Fitting a nanobody to Ribonuclease P protein component 2

A protein surface that mixes greasy side chains with charged ones poses a double problem: a binder must shield the greasy parts from water without burying a charge that has no partner. Here that surface belongs to Ribonuclease P protein component 2 from the TACK group of archaea, and the binder is a nanobody of 124 residues. Every structure and binding outcome below is computed, not measured.

Target sequence: MVKEVRWRYLIFHVHSPLSLKTEDLKVALKNHLRTFLGTYGLSKNPFRLMAYDEESKLGILKCPHRSLEVIKVALALLSTINGEPSAIHVVKVSGTLKKAKSKASQLAEKLKFRWNELEAGMKKPSQATEV

Starting nanobody: EVQLVESGGGLVQPGGSLTLSCAASGFTFSGRVAAWYRQAPGKKRELVAGINSGGVAIYMDSVKGRFTISRDNAKNSVYLQMNSLRAEDTAVYYCATFTWDYVGGIIPVRYVLWGQGTLVTVSS

This is the structural model for those sequences.
Amino acid sequence: MVKEVRWRYLIFHVHSPLSLKTEDLKVALKNHLRTFLGTYGLSKNPFRLMAYDEESKLGILKCPHRSLEVIKVALALLSTINGEPSAIHVVKVSGTLKKAKSKASQLAEKLKFRWNELEAGMKKPSQATEV
Amino acid sequence: EVQLVESGGGLVQPGGSLTLSCAASGFTFSGRVAAWYRQAPGKKRELVAGINSGGVAIYMDSVKGRFTISRDNAKNSVYLQMNSLRAEDTAVYYCATFTWDYVGGIIPVRYVLWGQGTLVTVSS
């Protein structure tokens, strides 16, 4: 009997002043998760970066469904990448890679459209502010 | 008005226990990730534990098995139970939470709200 592994695909957006290459993001994610899980914990909560678009900063992370909430909490707590203030926003979770890629493509087009609209004469986005 | 208020810090002997509390006012913890950080003298602030709205928690390796983060949505509060305290746990402990806003309705921006901190000293 093959043990059942139910996969989940996290569609996420990286918010950072850095222009990260896919390999740099892989390292940053692994290092961040190692802080809380350790080497053994990483083996029990495996994850894999399935796709990352360096222009839109959208990516897809694969993990077992049992690891989903742990990984989501860890990503929500990320505050720096290479010393720069950064964040990762998990936008959606899908049950298949196909649906995740479709959603990521839709989001990439929305971000491109919104950015073009801002360049065409709208004000620049405001800086993060105190509440 | 929006704020986080920590309490429960103090002086404790090695092996002792403390419970830190973090109460939110002006907003609700519901739907948000909350976390405890600490900063020892001369060191960078480091993440200790985090918890999501559903109660799933993560911990840094050095506190696993000794510390427990929890939340009580009815009291709009987050807690850190610290057991088997060691001298190395001496630090100012900060409560934090995270939210997203959309500037101009388009660009997501993350806000981090911090408490003022509460001092924990572990000393014989």

Residues are numbered sequentially along each chain, not by an antibody scheme. Every swap is made in the nanobody, whose binding loops are CDR1, CDR2 and CDR3. Each mutant is built from and compared with the current lead, the best design so far. At first this is the starting nanobody, which cannot be placed reliably on the target.

Q: V56L lengthens a CDR2 valine whose contacts are uncertain. Does it improve complementarity with the target?

A: No, predicted binding worsens, and valine stays. Leucine adds a carbon and branches farther from the backbone, but the mutant's placement is too uncertain to show whether this causes crowding.

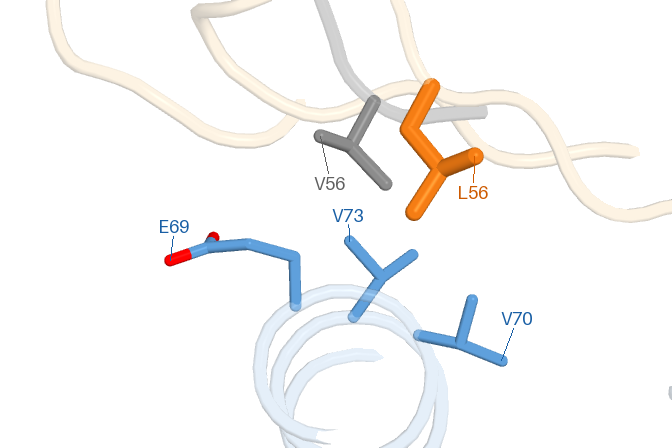
V56L, with the old side chain in gray, the new one in orange, and target Glu69, Val70 and Val73 in blue. These views use one predicted model apiece and draw its polar contacts as dashes; some don't hold up in repeat predictions, and the text doesn't count them.

Q: R110P puts proline in place of a CDR3 arginine with no established partner. How does it change binding?

A: It erodes predicted binding and is dropped. No dependable pose emerges. Proline removes a positive charge and restricts the backbone, and either could matter.

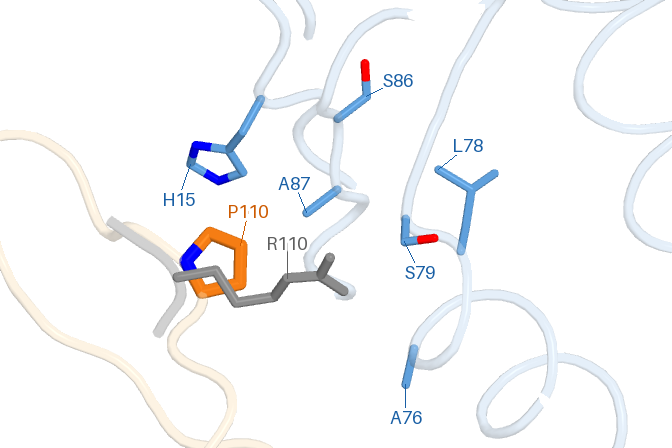
R110P beside target His15, Ala76, Leu78, Ser79, Ser86 and Ala87.

Q: R110Q replaces the same arginine with neutral, polar glutamine. Is this an improvement or a regression over the current lead?

A: A predicted regression, again with unresolved contacts. Glutamine leaves the backbone flexible, which suggests that losing arginine's reach or charge is a cost in itself.

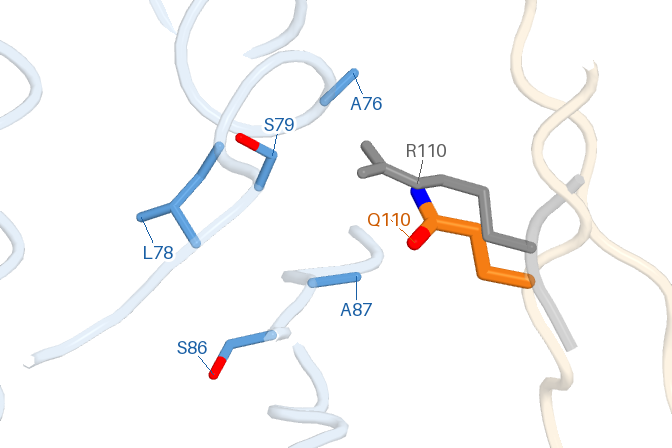
R110Q beside target Ala76, Leu78, Ser79, Ser86 and Ala87.

Q: Y102I trades a CDR3 tyrosine, its partners unknown, for isoleucine. Is binding up, down or flat?

A: Down, by prediction, so tyrosine stays. The aromatic ring or its hydroxyl may be useful, although there is no trustworthy complex to confirm this.

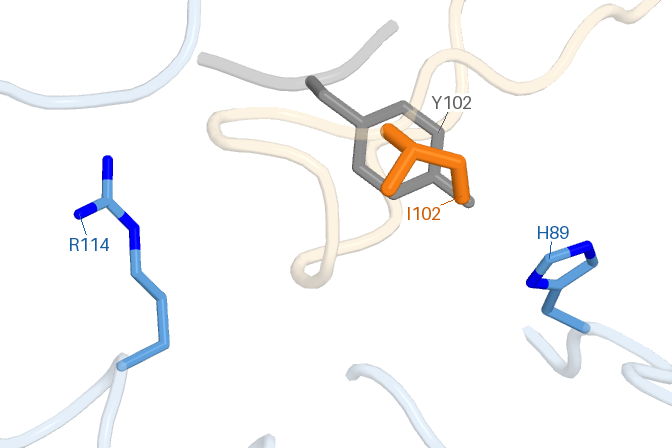
Y102I with target His89 and Arg114.

Q: Y111D turns another CDR3 tyrosine with undefined contacts into a small, negative aspartate. Would it make the binder better?

A: Probably not; it looks worse, and the swap is set aside. The mutant finds no settled position, leaving the cause open.

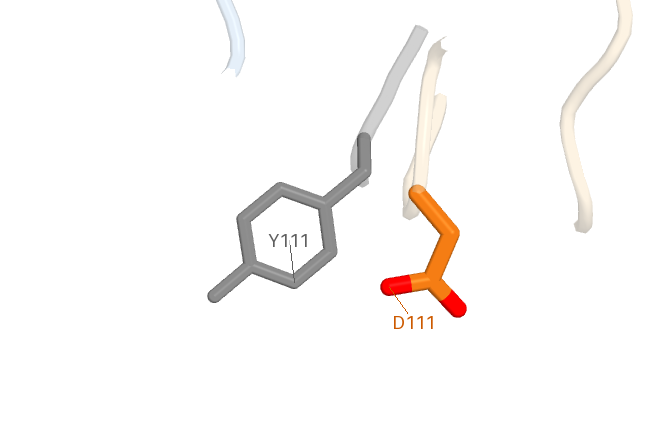
Y111D, with the old binder laid onto the new pose and no target residue close enough to draw.

Q: R110E reverses the charge of the nanobody's Arg110, whose partners in the lead are unclear. Does it improve the match with the target?

A: No, modelled binding worsens, and the placement remains doubtful. Proline, glutamate and glutamine all fall short of arginine, so its long, positive, hydrogen-bonding side chain seems worth keeping.

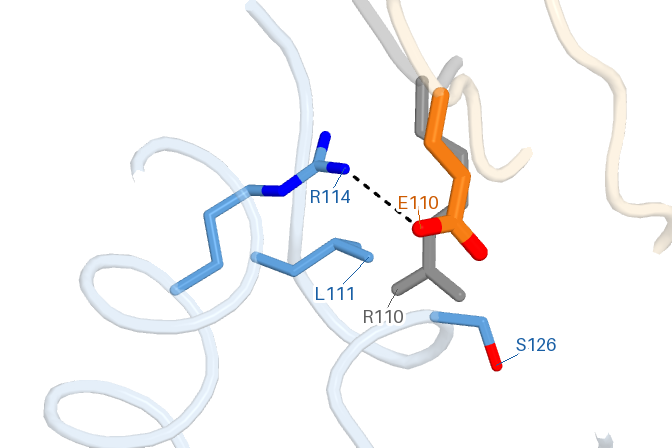
R110E, with the old binder laid onto the new pose, near target Leu111, Arg114 and Ser126.

Q: W100S shrinks a CDR3 tryptophan with no assigned contacts to serine. Briefly, what happens to binding?

A: It is predicted to weaken, and tryptophan stays. The contacts cannot be read, but serine plausibly offers too little surface for packing against the target or within the loop.

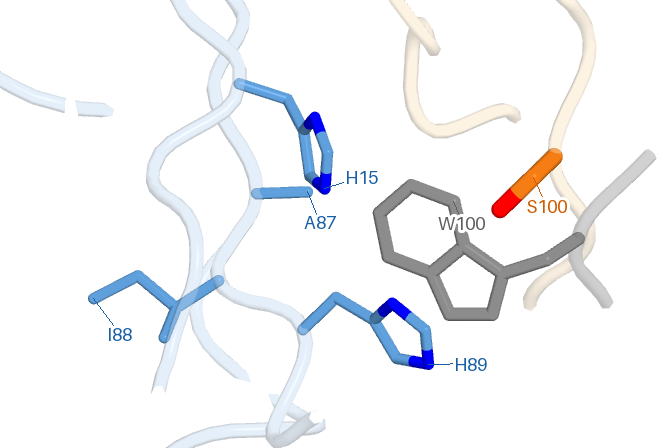
W100S with target His15, Ala87, Ile88 and His89.

Q: I106V trims a carbon from a CDR3 isoleucine whose neighbors are uncertain. For binding, is that an improvement or a regression?

A: Neither; it is predicted to perform about on par, and the lead keeps isoleucine. The valine rests against target Lys110, Leu111 and Arg114. Lysine and arginine have hydrocarbon stems that can suit a greasy neighbor, yet these contacts bring no clear advantage.

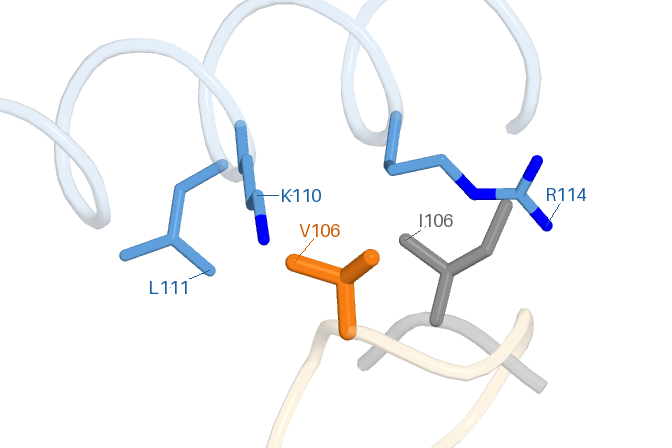
I106V, with the old binder laid onto the new pose, near target Lys110, Leu111 and Arg114.

Q: V56H puts a polar ring in place of the CDR2 valine, which has no defined partners. Up, down or flat?

A: Computed binding goes down, with no credible pose to inspect. Both leucine and histidine lose to valine, hinting that this position prefers a compact side chain.

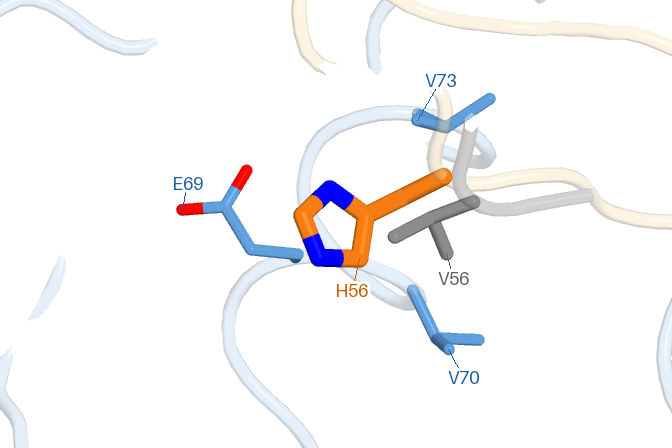
V56H with target Glu69, Val70 and Val73.

Q: P108L exchanges a CDR3 proline, its contacts undetermined, for leucine. Would that make a better binder?

A: Probably not; the prediction is worse, so proline stays. The mutant's contacts are also undetermined. Proline's ring may hold the loop in a useful shape that leucine relaxes.

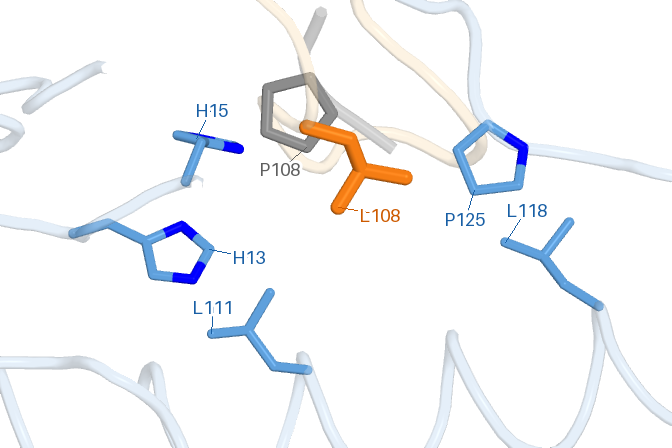
P108L among target His13, His15, Leu111, Leu118 and Pro125.

Q: A35W replaces a small CDR1 alanine, with no known target partner, by bulky tryptophan. Does it improve the fit?

A: No, binding is expected to worsen, and alanine is retained. The large ring could disturb nearby nanobody side chains, but no reliable arrangement is available to check this.

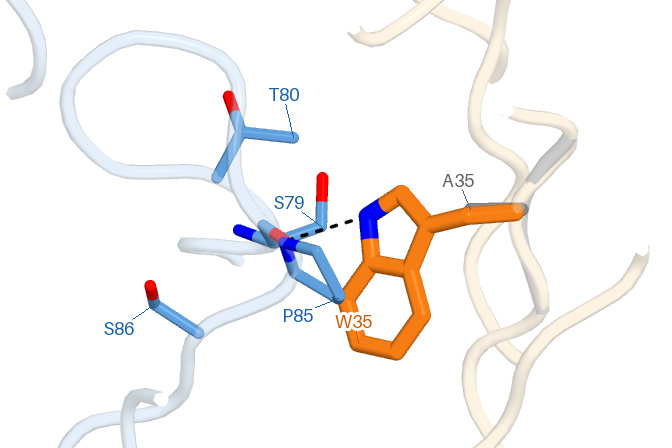
A35W, with the old binder laid onto the new pose, near target Ser79, Thr80, Pro85 and Ser86.

Q: I58L moves the branch of a CDR2 isoleucine whose contacts are unresolved. In short, how does it change binding?

A: It boosts predicted binding greatly, and this mutant becomes the current lead. The nanobody now has a defined position, with its Leu58 nestled against target Phe36, Val73 and Ala74, a hydrophobic patch formed by helices. Leucine and isoleucine are equal in size and similarly greasy, so shape is the likely explanation. Branching farther from the backbone may let leucine sit more snugly on the patch.

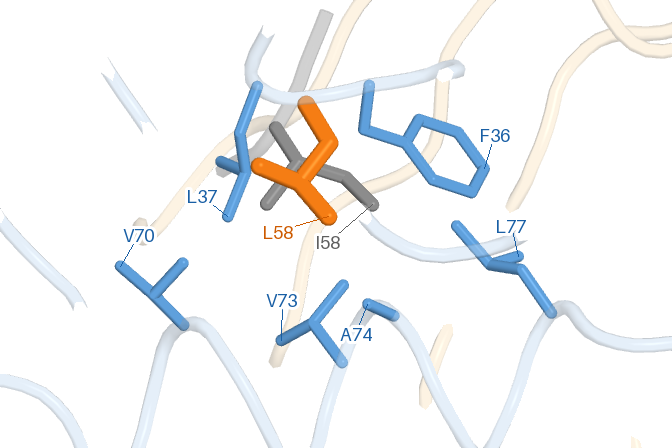
I58L among target Phe36, Leu37, Val70, Val73, Ala74 and Leu77.

Q: G54K adds a long, positive side chain at a CDR2 glycine that makes no consistent target contact. Is it an improvement or a regression over the I58L lead?

A: A predicted improvement, so the current lead now carries I58L and G54K. The new lysine lies against target Glu69 and forms a salt bridge with it. Elsewhere, a hydrogen bond from the backbone of nanobody Gly104 to target Arg114 disappears. The charge pairing probably outweighs that loss.

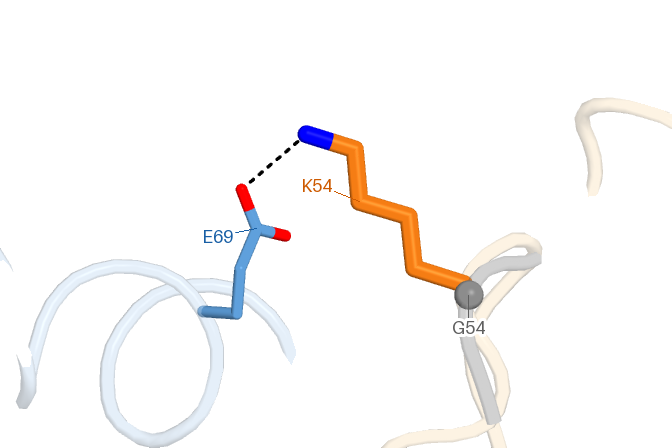
G54K with target Glu69.

Q: L58F puts an aromatic ring where the CDR2 leucine touches target Phe36, Val73 and Ala74. Does binding go up, go down or stay flat?

A: Sharply down in the prediction, and the lead keeps leucine. The nanobody can no longer be placed with confidence. Phenylalanine may be too large or rigid for this patch. Since isoleucine also does far worse, greasiness alone appears insufficient.

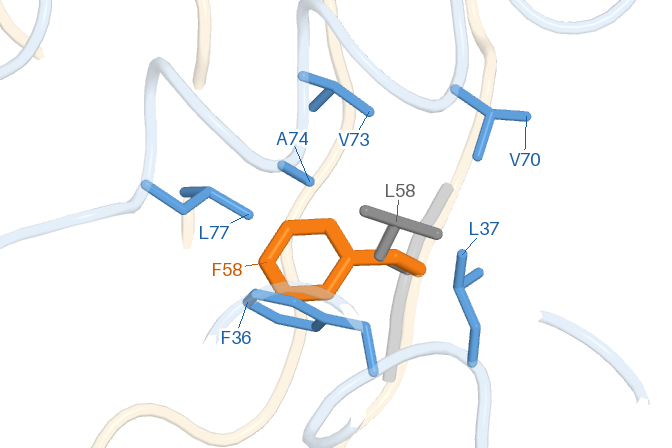
L58F, with the mutant laid onto the earlier design's pose, among target Phe36, Leu37, Val70, Val73, Ala74 and Leu77.

Q: W100Y substitutes tyrosine for the CDR3 tryptophan, which in the current lead touches target His15, Ala87, Ile88 and His89. Would it make the binder better?

A: Probably, yes; predicted binding improves, and the swap joins the lead. The tyrosine keeps contact with target His15 and His89 but gives up Ala87 and Ile88. Meanwhile, nanobody Tyr102 gains a hydrogen bond to target His13 and settles against His13 and Leu111. A smaller ring may let the neighboring loop seat better while preserving aromatic packing that serine cannot supply, although serine was tried only in the starting nanobody.

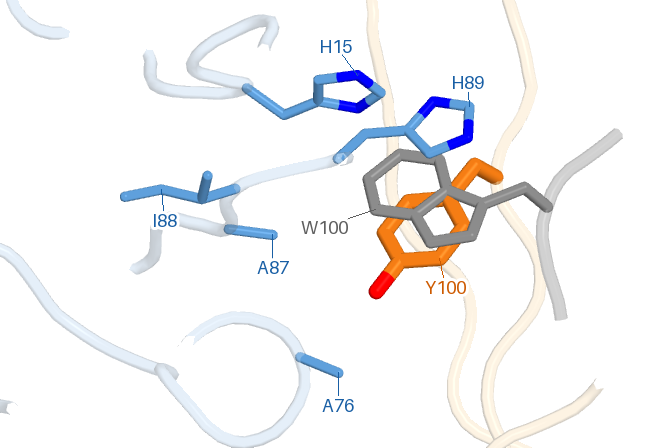
W100Y with target His15, Ala76, Ala87, Ile88 and His89.

The best design overall combines I58L, G54K and W100Y. It is predicted to bind far better than the start, and its interface is modelled with confidence.

Final nanobody: EVQLVESGGGLVQPGGSLTLSCAASGFTFSGRVAAWYRQAPGKKRELVAGINSKGVALYMDSVKGRFTISRDNAKNSVYLQMNSLRAEDTAVYYCATFTYDYVGGIIPVRYVLWGQGTLVTVSS

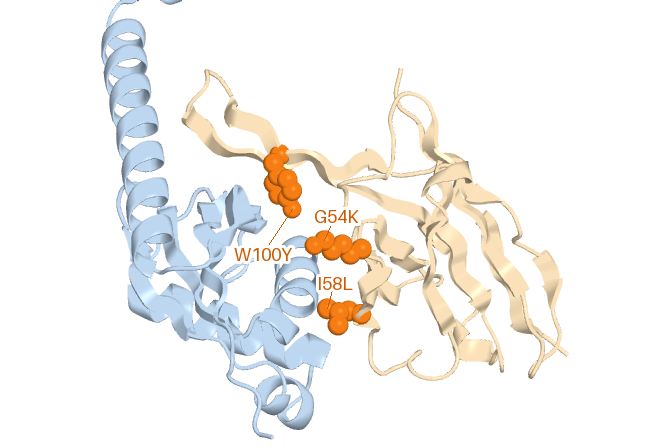
The whole final complex, with the target in pale blue, the binder in pale orange, and side chains that differ from the start as orange spheres.

On the target's hydrophobic helical patch, the predictions favor a close match in shape, above all leucine at nanobody position 58. Around it, nanobody Val33, Leu47, Met60 and Phe98 help cover target Phe36, Val73, Ala76 and Leu77. Nearby, target Glu69 is best met by a positive Lys54, a hydrogen-bonding Asn52 and a compact Val56 from CDR2.

Along the target's strands, they favor tyrosines at nanobody positions 100 and 102 and proline at 108, which together meet target His13, His15 and His89. Nanobody Arg110 hydrogen-bonds to the backbone of target Ala76 and Leu78, which may explain why its replacements fare poorly. Greasy nanobody Ile106 and Ile107 cover the helix around target Trp115.

The predictions argue against isoleucine or phenylalanine at nanobody position 58, extra bulk at 35 or 56, nonaromatic residues at 100, 102 or 111, and replacing Pro108 or Arg110. Apart from position 58, these cautions come from comparing designs with uncertain placements, so they deserve less weight.